User: The target is 6-carboxy-5,6,7,8-tetrahydropterin synthase from Jeotgalicoccus: MNINDVKPPAEFKYFEEQVTIHKHFSFICDNRIFFSNTAFKDLKNHHYSFSIEISSPVNALGLATDFHLIDKIYDEEIGIKLDNCLLNETLPEMNTTAENISYWLFEELSARLPENDVLLKVTLYENPRQGVTITKQMTLHKFT

The starting binder is a nanobody: EVQLVESGGGLVQAGGSLRLSCVASGITLELYKLAWYRQPPGNERDWVATIYRDTTRYADSVKGRFTVSRDNAKNTLYLQMNSLEPEDTATYYCWDVWEMIWGQGTLVTVSS

The two are predicted to dock like this:
């Protein structure tokens, strides 16, 4: 049998629970990061990457949320504020640290993902050796 | 135990307005992603609106007519429905996206 002989199964259902799906993104930007009112660091053409973990239901066909839908959300609504941008200009008025960018990513994705999906985690890598993680659970402890 | 209880449904004439409420217990609504769905008679549940923090989103069929909002002091989610049409007739449910919990629903009937 070769792949061209394969027919649809008699029954598609096998696993109908939640899975955790993963996506990885990258962008290049300019960014000024402040360490005090007078001390700062300029990043020029700096490469960031981040990964996300989403809890997604598996449907009757054995499919979770389409990765291309997630790509579309990023490309059209989030990445336009990051890639080839000056982050201090395009992001909210804040110190554009890895910590604050990670939180911003979590909030923007959570607002825009399909209602059957739950964003669990965002991990932003400021370089290959260092990163920051924001989890859904951390956002539930908003005030004391 | 997380619970969501919808109210405010009823009979209304086309062109009229109605406000639905969803009171939550067991969670602080402000911290959660919340949605309204509706199920027309004999049909599947359709997404209507979502609120997360201060971001709202709407299905195309209700944009400009429906408004989702939240009263944090009352731990209550609202759906303001204006310019109602017979096609808006459905049982309306609130949905907690993160807890994956439905309310029991409230029936809205729009007469022509």
């Amino acid at each position: 049998m070769n792949i061209n002989d394969v027919k649809p199964p008699a029954e598609f259902k096998y696993f109908e629970e939640q899975v955790t799906i993963h996506k990885h993104f990258s962008f290049i930007c300019d960014n000024r990061i402040f360490f005090s009112n007078t001390a700062f660091k300029d990043l020029k053409n700096h490469h960031y990457s981040f990964s996300i973990e989403i809890s997604s239901p598996v449907n009757a066909l054995g499919l979770a949320t389409d990765f291309h839908l997630i790509d579309k959300i990023y490309d059209e609504e989030i990445g336009i504020k990051l890639d080839n941008c000056l982050l201090n200009e395009t992001l909210p008025e804040m110190n554009t640290t890895a910590e604050n960018i990670s939180y911003w990513l979590f909030e923007e994705l959570s607002a825009r993902l399909p209602e059957n999906d739950v964003l669990l985690k965002v991990t932003l890598y400021e370089n290959p050796r260092q990163g920051v993680t924001i989890t859904k659970q951390m956002t539930l402890h908003k005030f004391t | 135990e997380v619970q969501l209880v919808e109210s405010g449904g009823g009979l209304v004439q086309a062109g009229g307005s109605l406000r639905l409420s969803c009171v939550a217990s067991g969670i602080t609504l402000e911290l959660y992603k919340l949605a309204w769905y509706r199920q027309p008679p004999g049909n599947e549940r359709d997404w209507v609106a979502t609120i997360y923090r201060d971001t709202t989103r709407y299905a195309d069929s209700v944009k400009g007519r429906f408004t989702v909002s939240r009263d944090n002091a009352k731990n209550t989610l609202y759906l303001q429905m204006n310019s109602l049409e017979p096609e808006d007739t459905a049982t309306y449910y609130c949905w907690d996206v993160w807890e994956m919990i439905w309310g029991q629903g409230t029936l809205v009937t729009v007469s022509s």

Where do they meet?

Model: The site includes a target helix bearing Glu107, Ser110 and Ala111, the following loop around Glu115, and the stretch from Lys136 to Lys142. Numbering is sequential along each chain, without an antibody scheme. All structures and binding effects here are computed predictions, not laboratory measurements.

User: What happens with Tyr52Phe in CDR2 and Trp98Phe in CDR3?

Model: Tyr52 lies against target Glu107, Ser110 and Ala111, hydrogen-bonding to Glu107, while Trp98 touches target Phe106, Val118, Lys136 and Leu140. By the model, this mutant is more likely to bind and becomes the running best. Phe52 keeps the packing without the bond. Phe98 retains Lys136 and Leu140, and its backbone now hydrogen-bonds to Lys136. The smaller ring may seat better, though neither mutation is isolated here.

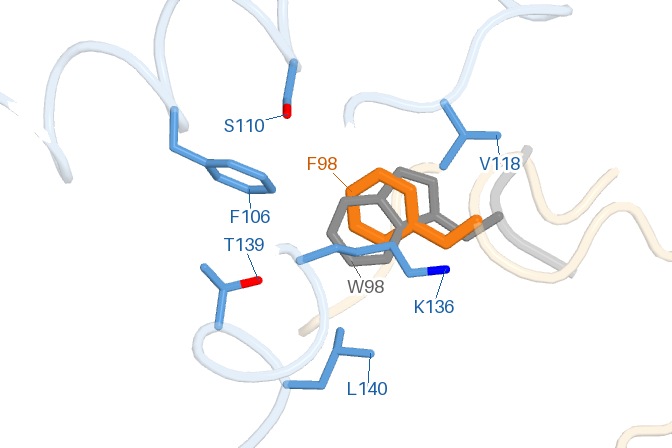
Trp98Phe, with the old side chain gray, the new one orange, and target residues including Phe106, Lys136 and Leu140 blue. The close-ups each come from a single predicted structure, whose polar contacts are dashed; some don't hold up in repeat predictions, and the text doesn't count them.

User: And Lys33Arg in CDR1?

Model: Lys33 hydrogen-bonds to the target backbone at Ser110 and Leu113. The model finds the mutant far less likely to bind and cannot place it reliably. Arginine's broad tip may not fit where lysine's compact amine meets the carbonyls.

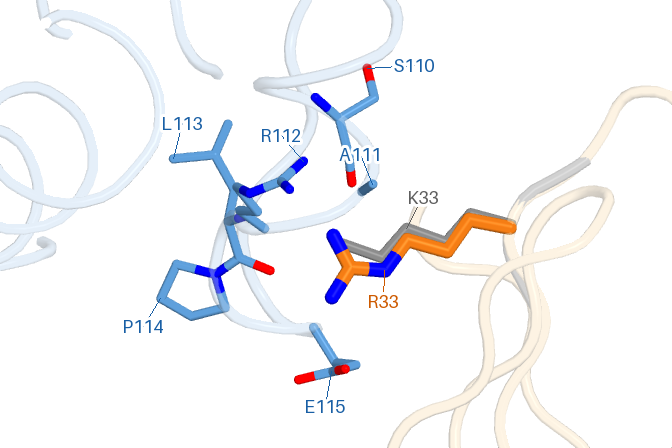
Lys33Arg overlaid on the earlier pose, near target Ser110 and Leu113.

User: What about Leu31Ile in CDR1 with Met100Phe in CDR3?

Model: Leu31 rests against target Leu140 and Lys142, and Met100 against target Gln18 and Val118. Predicted binding becomes far less likely, with no dependable placement. Either the shifted branch or the rigid ring could disturb packing.

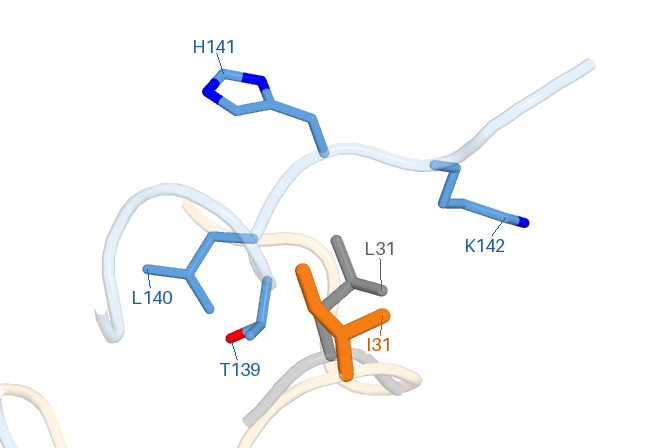
Leu31Ile overlaid on the earlier pose, near target Leu140 and Lys142.

User: How does Val97Trp in CDR3 fare?

Model: Val97 touches target Glu115. This mutant is far less likely to bind, by the model. Its contacts are uncertain, but tryptophan probably overcrowds the space beside that loop.

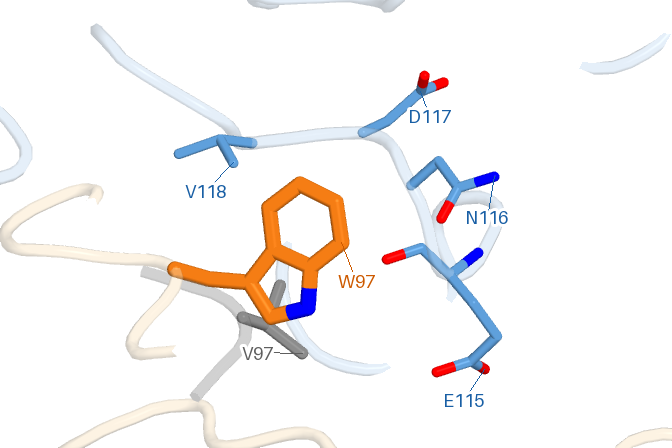
Val97Trp beside target Glu115, Asn116 and Val118.

User: And Leu31Ile together with Val97Asp?

Model: Leu31 meets target Leu140 and Lys142, and Val97 meets target Glu115. The model rates binding far less likely and settles on no clear arrangement. Aspartate could repel Glu115, but Leu31Ile may also contribute.

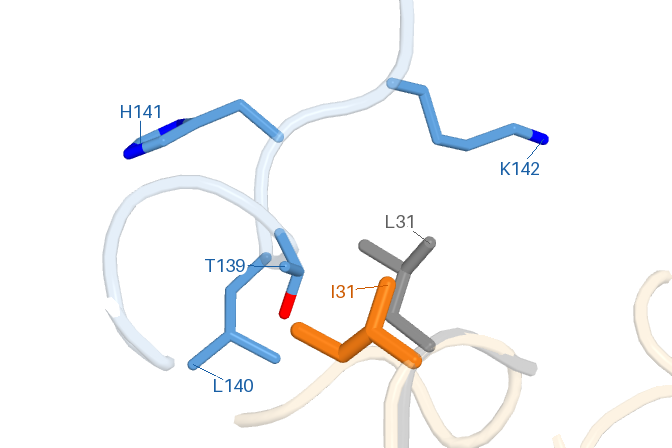
Leu31Ile superimposed on the earlier pose, beside target Thr139 through Lys142.

User: What do Thr28Ile and Tyr32His do in CDR1?

Model: Thr28 only grazes target Lys142, and Tyr32 leans on target Leu140. The pair is predicted to be more likely to bind, so both join the running best. Ile28 now packs against Lys142, while His32 keeps Leu140. Isoleucine may better cover lysine's hydrocarbon stem, although the credit cannot be divided.

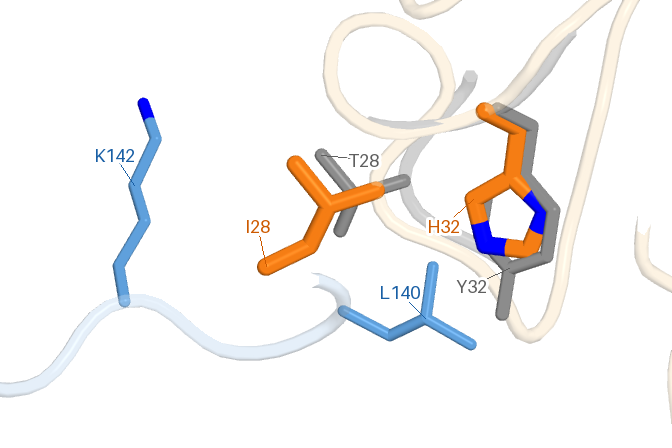
Tyr32His and Thr28Ile with target Leu140 and Lys142.

User: What about Arg57Gln in CDR2 plus Trp95Asp in CDR3?

Model: Arg57 forms a salt bridge with target Glu115, and Trp95 hydrogen-bonds to that residue's backbone. Binding is far less likely in the model, which offers no trustworthy complex. Removing a positive charge and adding a negative one plausibly makes this surface inhospitable to glutamate.

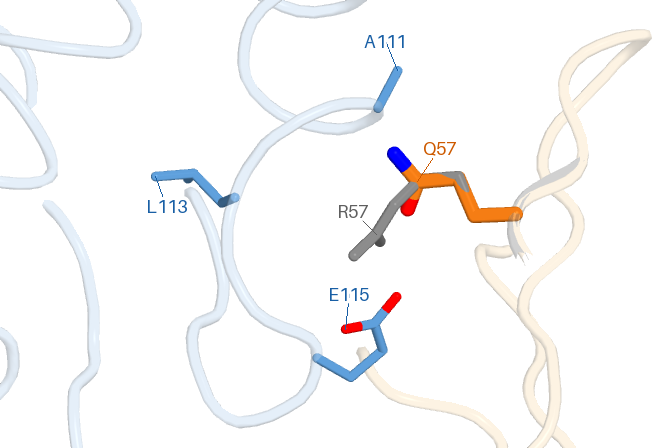
Arg57Gln overlaid on the earlier pose, near target Ala111, Leu113 and Glu115.

User: And Arg53Val in CDR2 with Phe98Val?

Model: Arg53 makes a salt bridge with target Glu107, while Phe98 contacts target Phe106, Lys136 and Leu140 in the running best. The mutant comes out far less likely to bind, its computed position unresolved. Short valines presumably replace neither the charge pair nor the ring's reach.

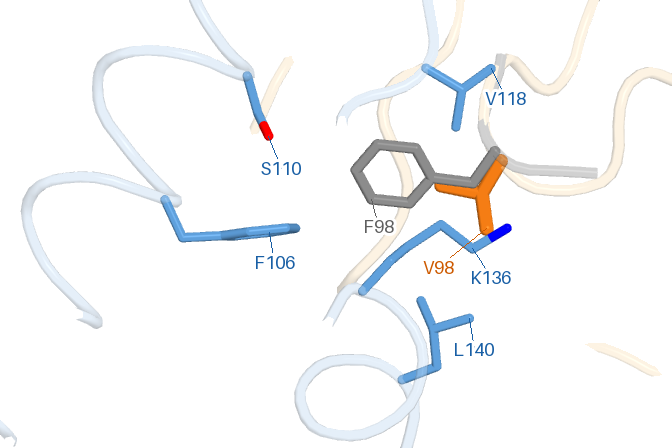
Phe98Val superimposed on the earlier pose, among target Phe106, Lys136 and Leu140.

User: What if Phe52Tyr restores the original residue?

Model: Phe52 covers target Glu107, Ser110 and Ala111. With tyrosine, the design is more likely to bind, by the model, and becomes the running best. The ring keeps the same partners, while binder Arg53 gains a hydrogen bond to target Tyr103 and binder Thr55 touches Ala111. The hydroxyl shows no target bond, so its benefit may be indirect. This also suggests that Trp98Phe drove the first mutant's gain.

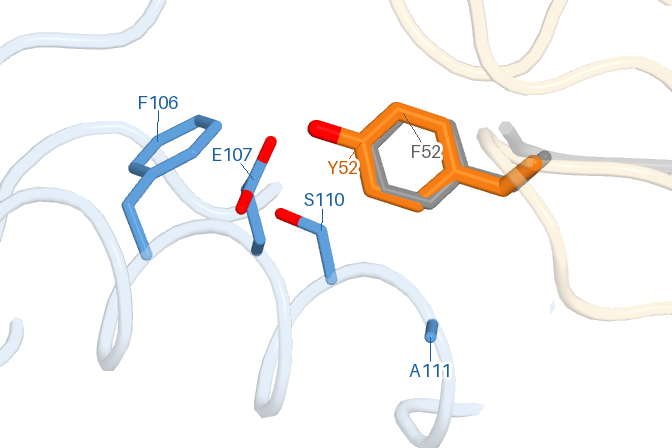
Phe52Tyr against target Glu107, Ser110 and Ala111.

User: What does Arg53Gly do?

Model: Arg53 links target Tyr103 and Glu107. The model makes this mutant less likely to bind. Glycine has no consistent target contact, so losing the hydrogen bond and salt bridge is the likely cost.

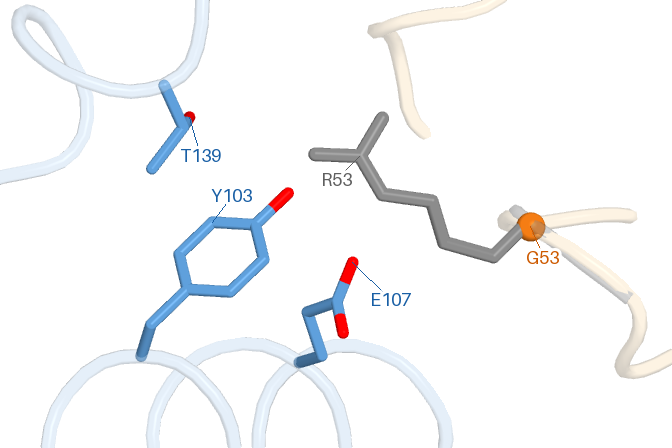
Arg53Gly near target Tyr103 and Glu107.

User: How about Phe98Pro?

Model: Phe98 now nestles among target Phe106, Ser110, Lys136 and Leu140, its backbone bonded to Lys136. Proline leaves the design less likely to bind, by the model. The backbone bond and Leu140 contact survive, but the other packing disappears, as does binder Arg53's bond to target Tyr103. Binder Tyr52 gains a bond to target Glu107, apparently too little to offset the missing ring.

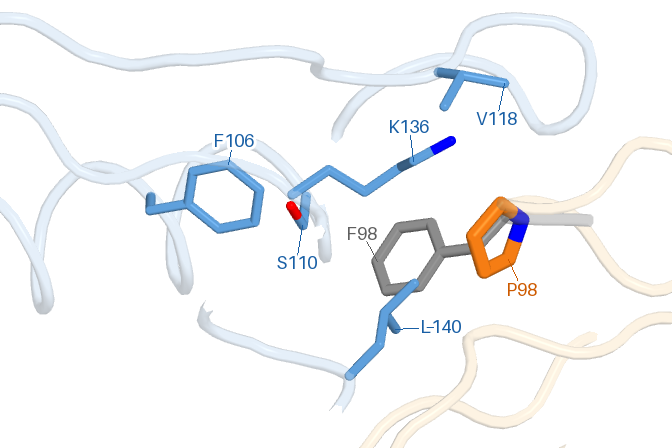
Phe98Pro among target Phe106, Ser110, Lys136 and Leu140.

User: And Phe98Glu?

Model: The same ring, between target Phe106, Ser110, Lys136 and Leu140, is replaced. Predicted binding is far less likely, and no reliable complex emerges. Although glutamate could pair with Lys136, burying charge among nonpolar neighbors probably costs more.

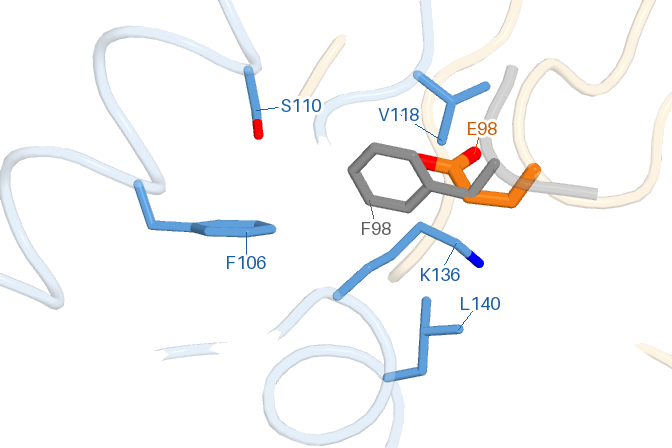
Phe98Glu near target Phe106, Lys136 and Leu140.

User: What comes of Thr55Met in CDR2 with Met100Arg?

Model: Thr55 touches target Ala111, and Met100 touches target Gln18 and Val118. The model judges the mutant more likely to bind, making it the running best. Met55 reaches target Arg112 as well as Ala111. Arg100 keeps Val118 and hydrogen-bonds to the backbones of target Ser55 and Asn116, plus the Ser55 side chain. Added packing, added polar bonds or both could explain the gain.

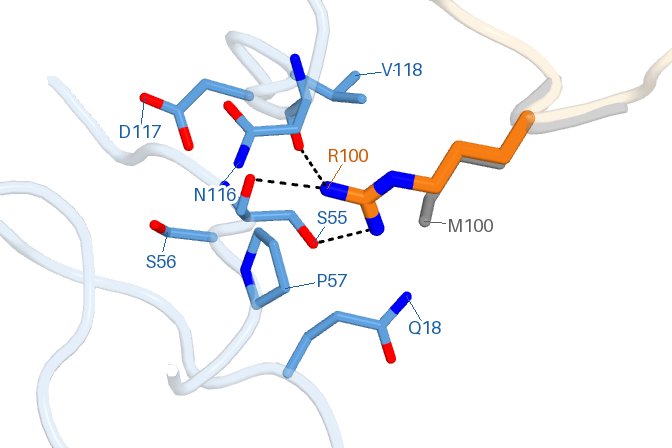
Met100Arg with target Gln18, Ser55, Asn116 and Val118.

User: What about Tyr52Leu and Phe98Leu?

Model: Tyr52 covers target Glu107, Ser110 and Ala111, while Phe98 meets target Phe106, Ser110, Lys136 and Leu140. This pair is far less likely to bind, by the model. Leu52 retains only Ser110, and Leu98 touches target Val118, Lys136 and Leu140 without the backbone bond. Binder Lys33 trades its usual bonds for one to target Pro114's backbone, suggesting that the interface slips without the flat rings.

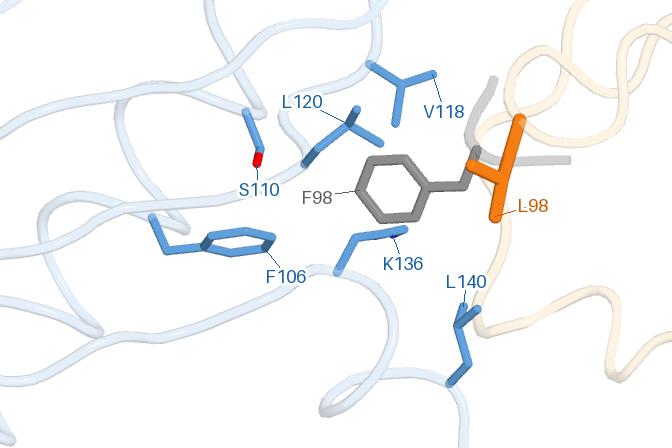
Phe98Leu among target Phe106, Val118, Lys136 and Leu140.

User: And Ala35Lys in CDR1?

Model: Ala35 just brushes target Glu115. The prediction is that binding becomes far less likely, with no credible placement. Despite its complementary charge, lysine may simply lack room.

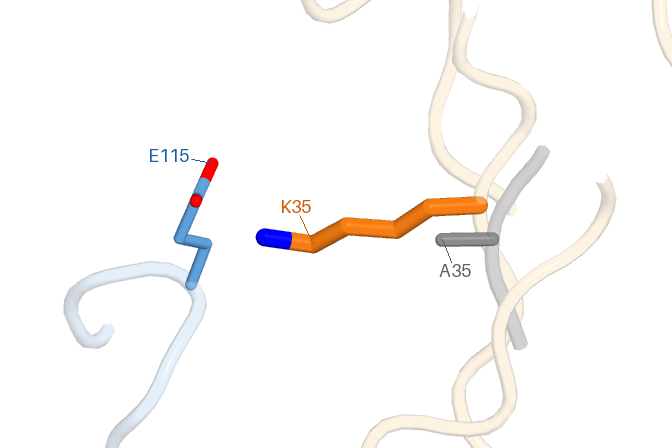
Ala35Lys beside target Glu115.

User: What happens with the reversions Met55Thr and Phe98Trp?

Model: Met55 spans target Ala111 and Arg112, and Phe98 contacts target Phe106, Ser110, Lys136 and Leu140. Reverting both makes binding less likely in the model. Thr55 loses Arg112, while Trp98 picks up target Val118 but gives up Phe106, Leu140 and the backbone bond to Lys136. Binder His32 also leaves Leu140, so the larger ring may displace its neighbors, though either mutation could matter.

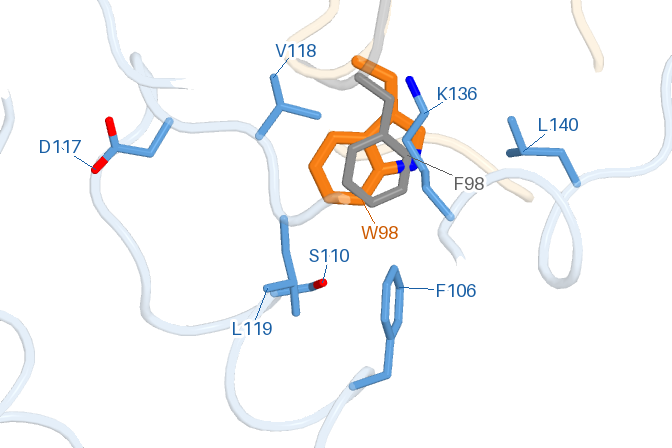
Phe98Trp among target Phe106, Ser110, Val118 and Lys136.

User: How does His32Val fare?

Model: His32 rests on target Leu140. By the model, the mutant is less likely to bind. Valine hardly reaches Leu140, although binder Glu99 gains a salt bridge with target Lys136. A histidine or tyrosine ring seems to span this gap better.

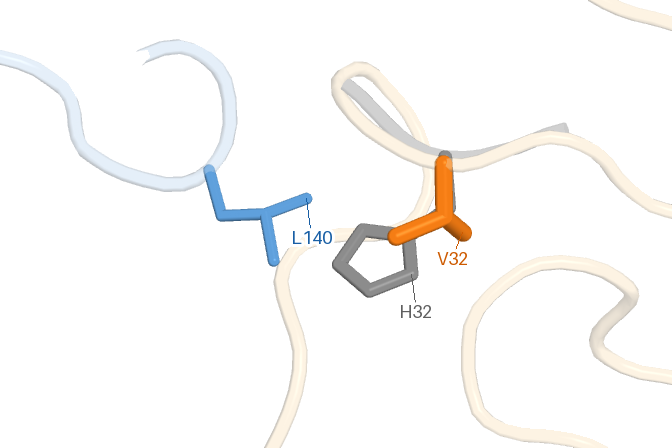
His32Val beside target Leu140.

User: And Thr50His in CDR2 with Arg100Tyr?

Model: Thr50 touches and hydrogen-bonds to target Glu115, while Arg100 bonds to target Ser55 and Asn116 and lies against Val118. The model finds this mutant far less likely to bind. His50 keeps Glu115 and adds a bond to target Ala111's backbone, but Tyr100 retains only Val118. Binder Lys33 loses its bond to target Leu113, and binder Val97 leaves Glu115. Crowding by histidine, the lost arginine bonds or both may be responsible.

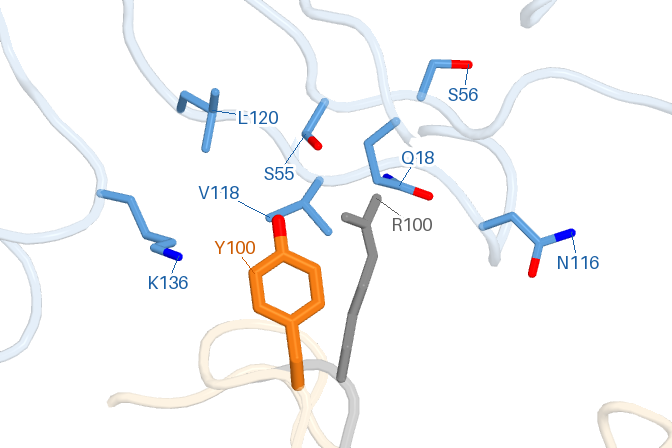
Arg100Tyr near target Ser55, Asn116 and Val118.

User: Which design is best overall, and what does this target want?

Model: The best carries Thr28Ile, Tyr32His, Thr55Met, Trp98Phe and Met100Arg. By the model, it is far more likely to bind than the start, and its interface is confidently predicted.

Its sequence is: EVQLVESGGGLVQAGGSLRLSCVASGIILELHKLAWYRQPPGNERDWVATIYRDMTRYADSVKGRFTVSRDNAKNTLYLQMNSLEPEDTATYYCWDVFERIWGQGTLVTVSS

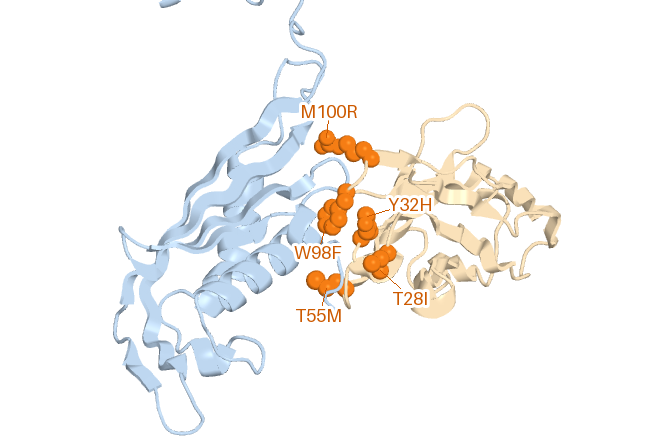
The whole final complex, with the target pale blue, the binder pale orange and side chains that differ from the start as orange spheres.

The predictions favor aromatic rings at two binder positions: phenylalanine at 98, against target Phe106, Lys136 and Leu140, and tyrosine at 52, along the helix. They also favor lysine at 33 for the target backbone and arginine at 53 for target Tyr103 and Glu107. Target Glu115 is held by binder Trp47, Thr50, Arg57, Trp95 and Val97, which combine packing, hydrogen bonds and positive charge.

Around these, binder Glu30 pairs with target Lys142, while binder Leu31 and a ring at 32 cover target Leu140. Isoleucine at 28, methionine at 55 and arginine at 100 extend the binder's contacts, though each is supported only by paired mutations.

The predictions argue against bulky residues at binder positions 35 and 97, arginine at 33, and stripping away the side chain at 53 or the aromatic ring at 98. Acidic residues facing target Glu115 also look unfavorable, although that evidence comes only from double mutants.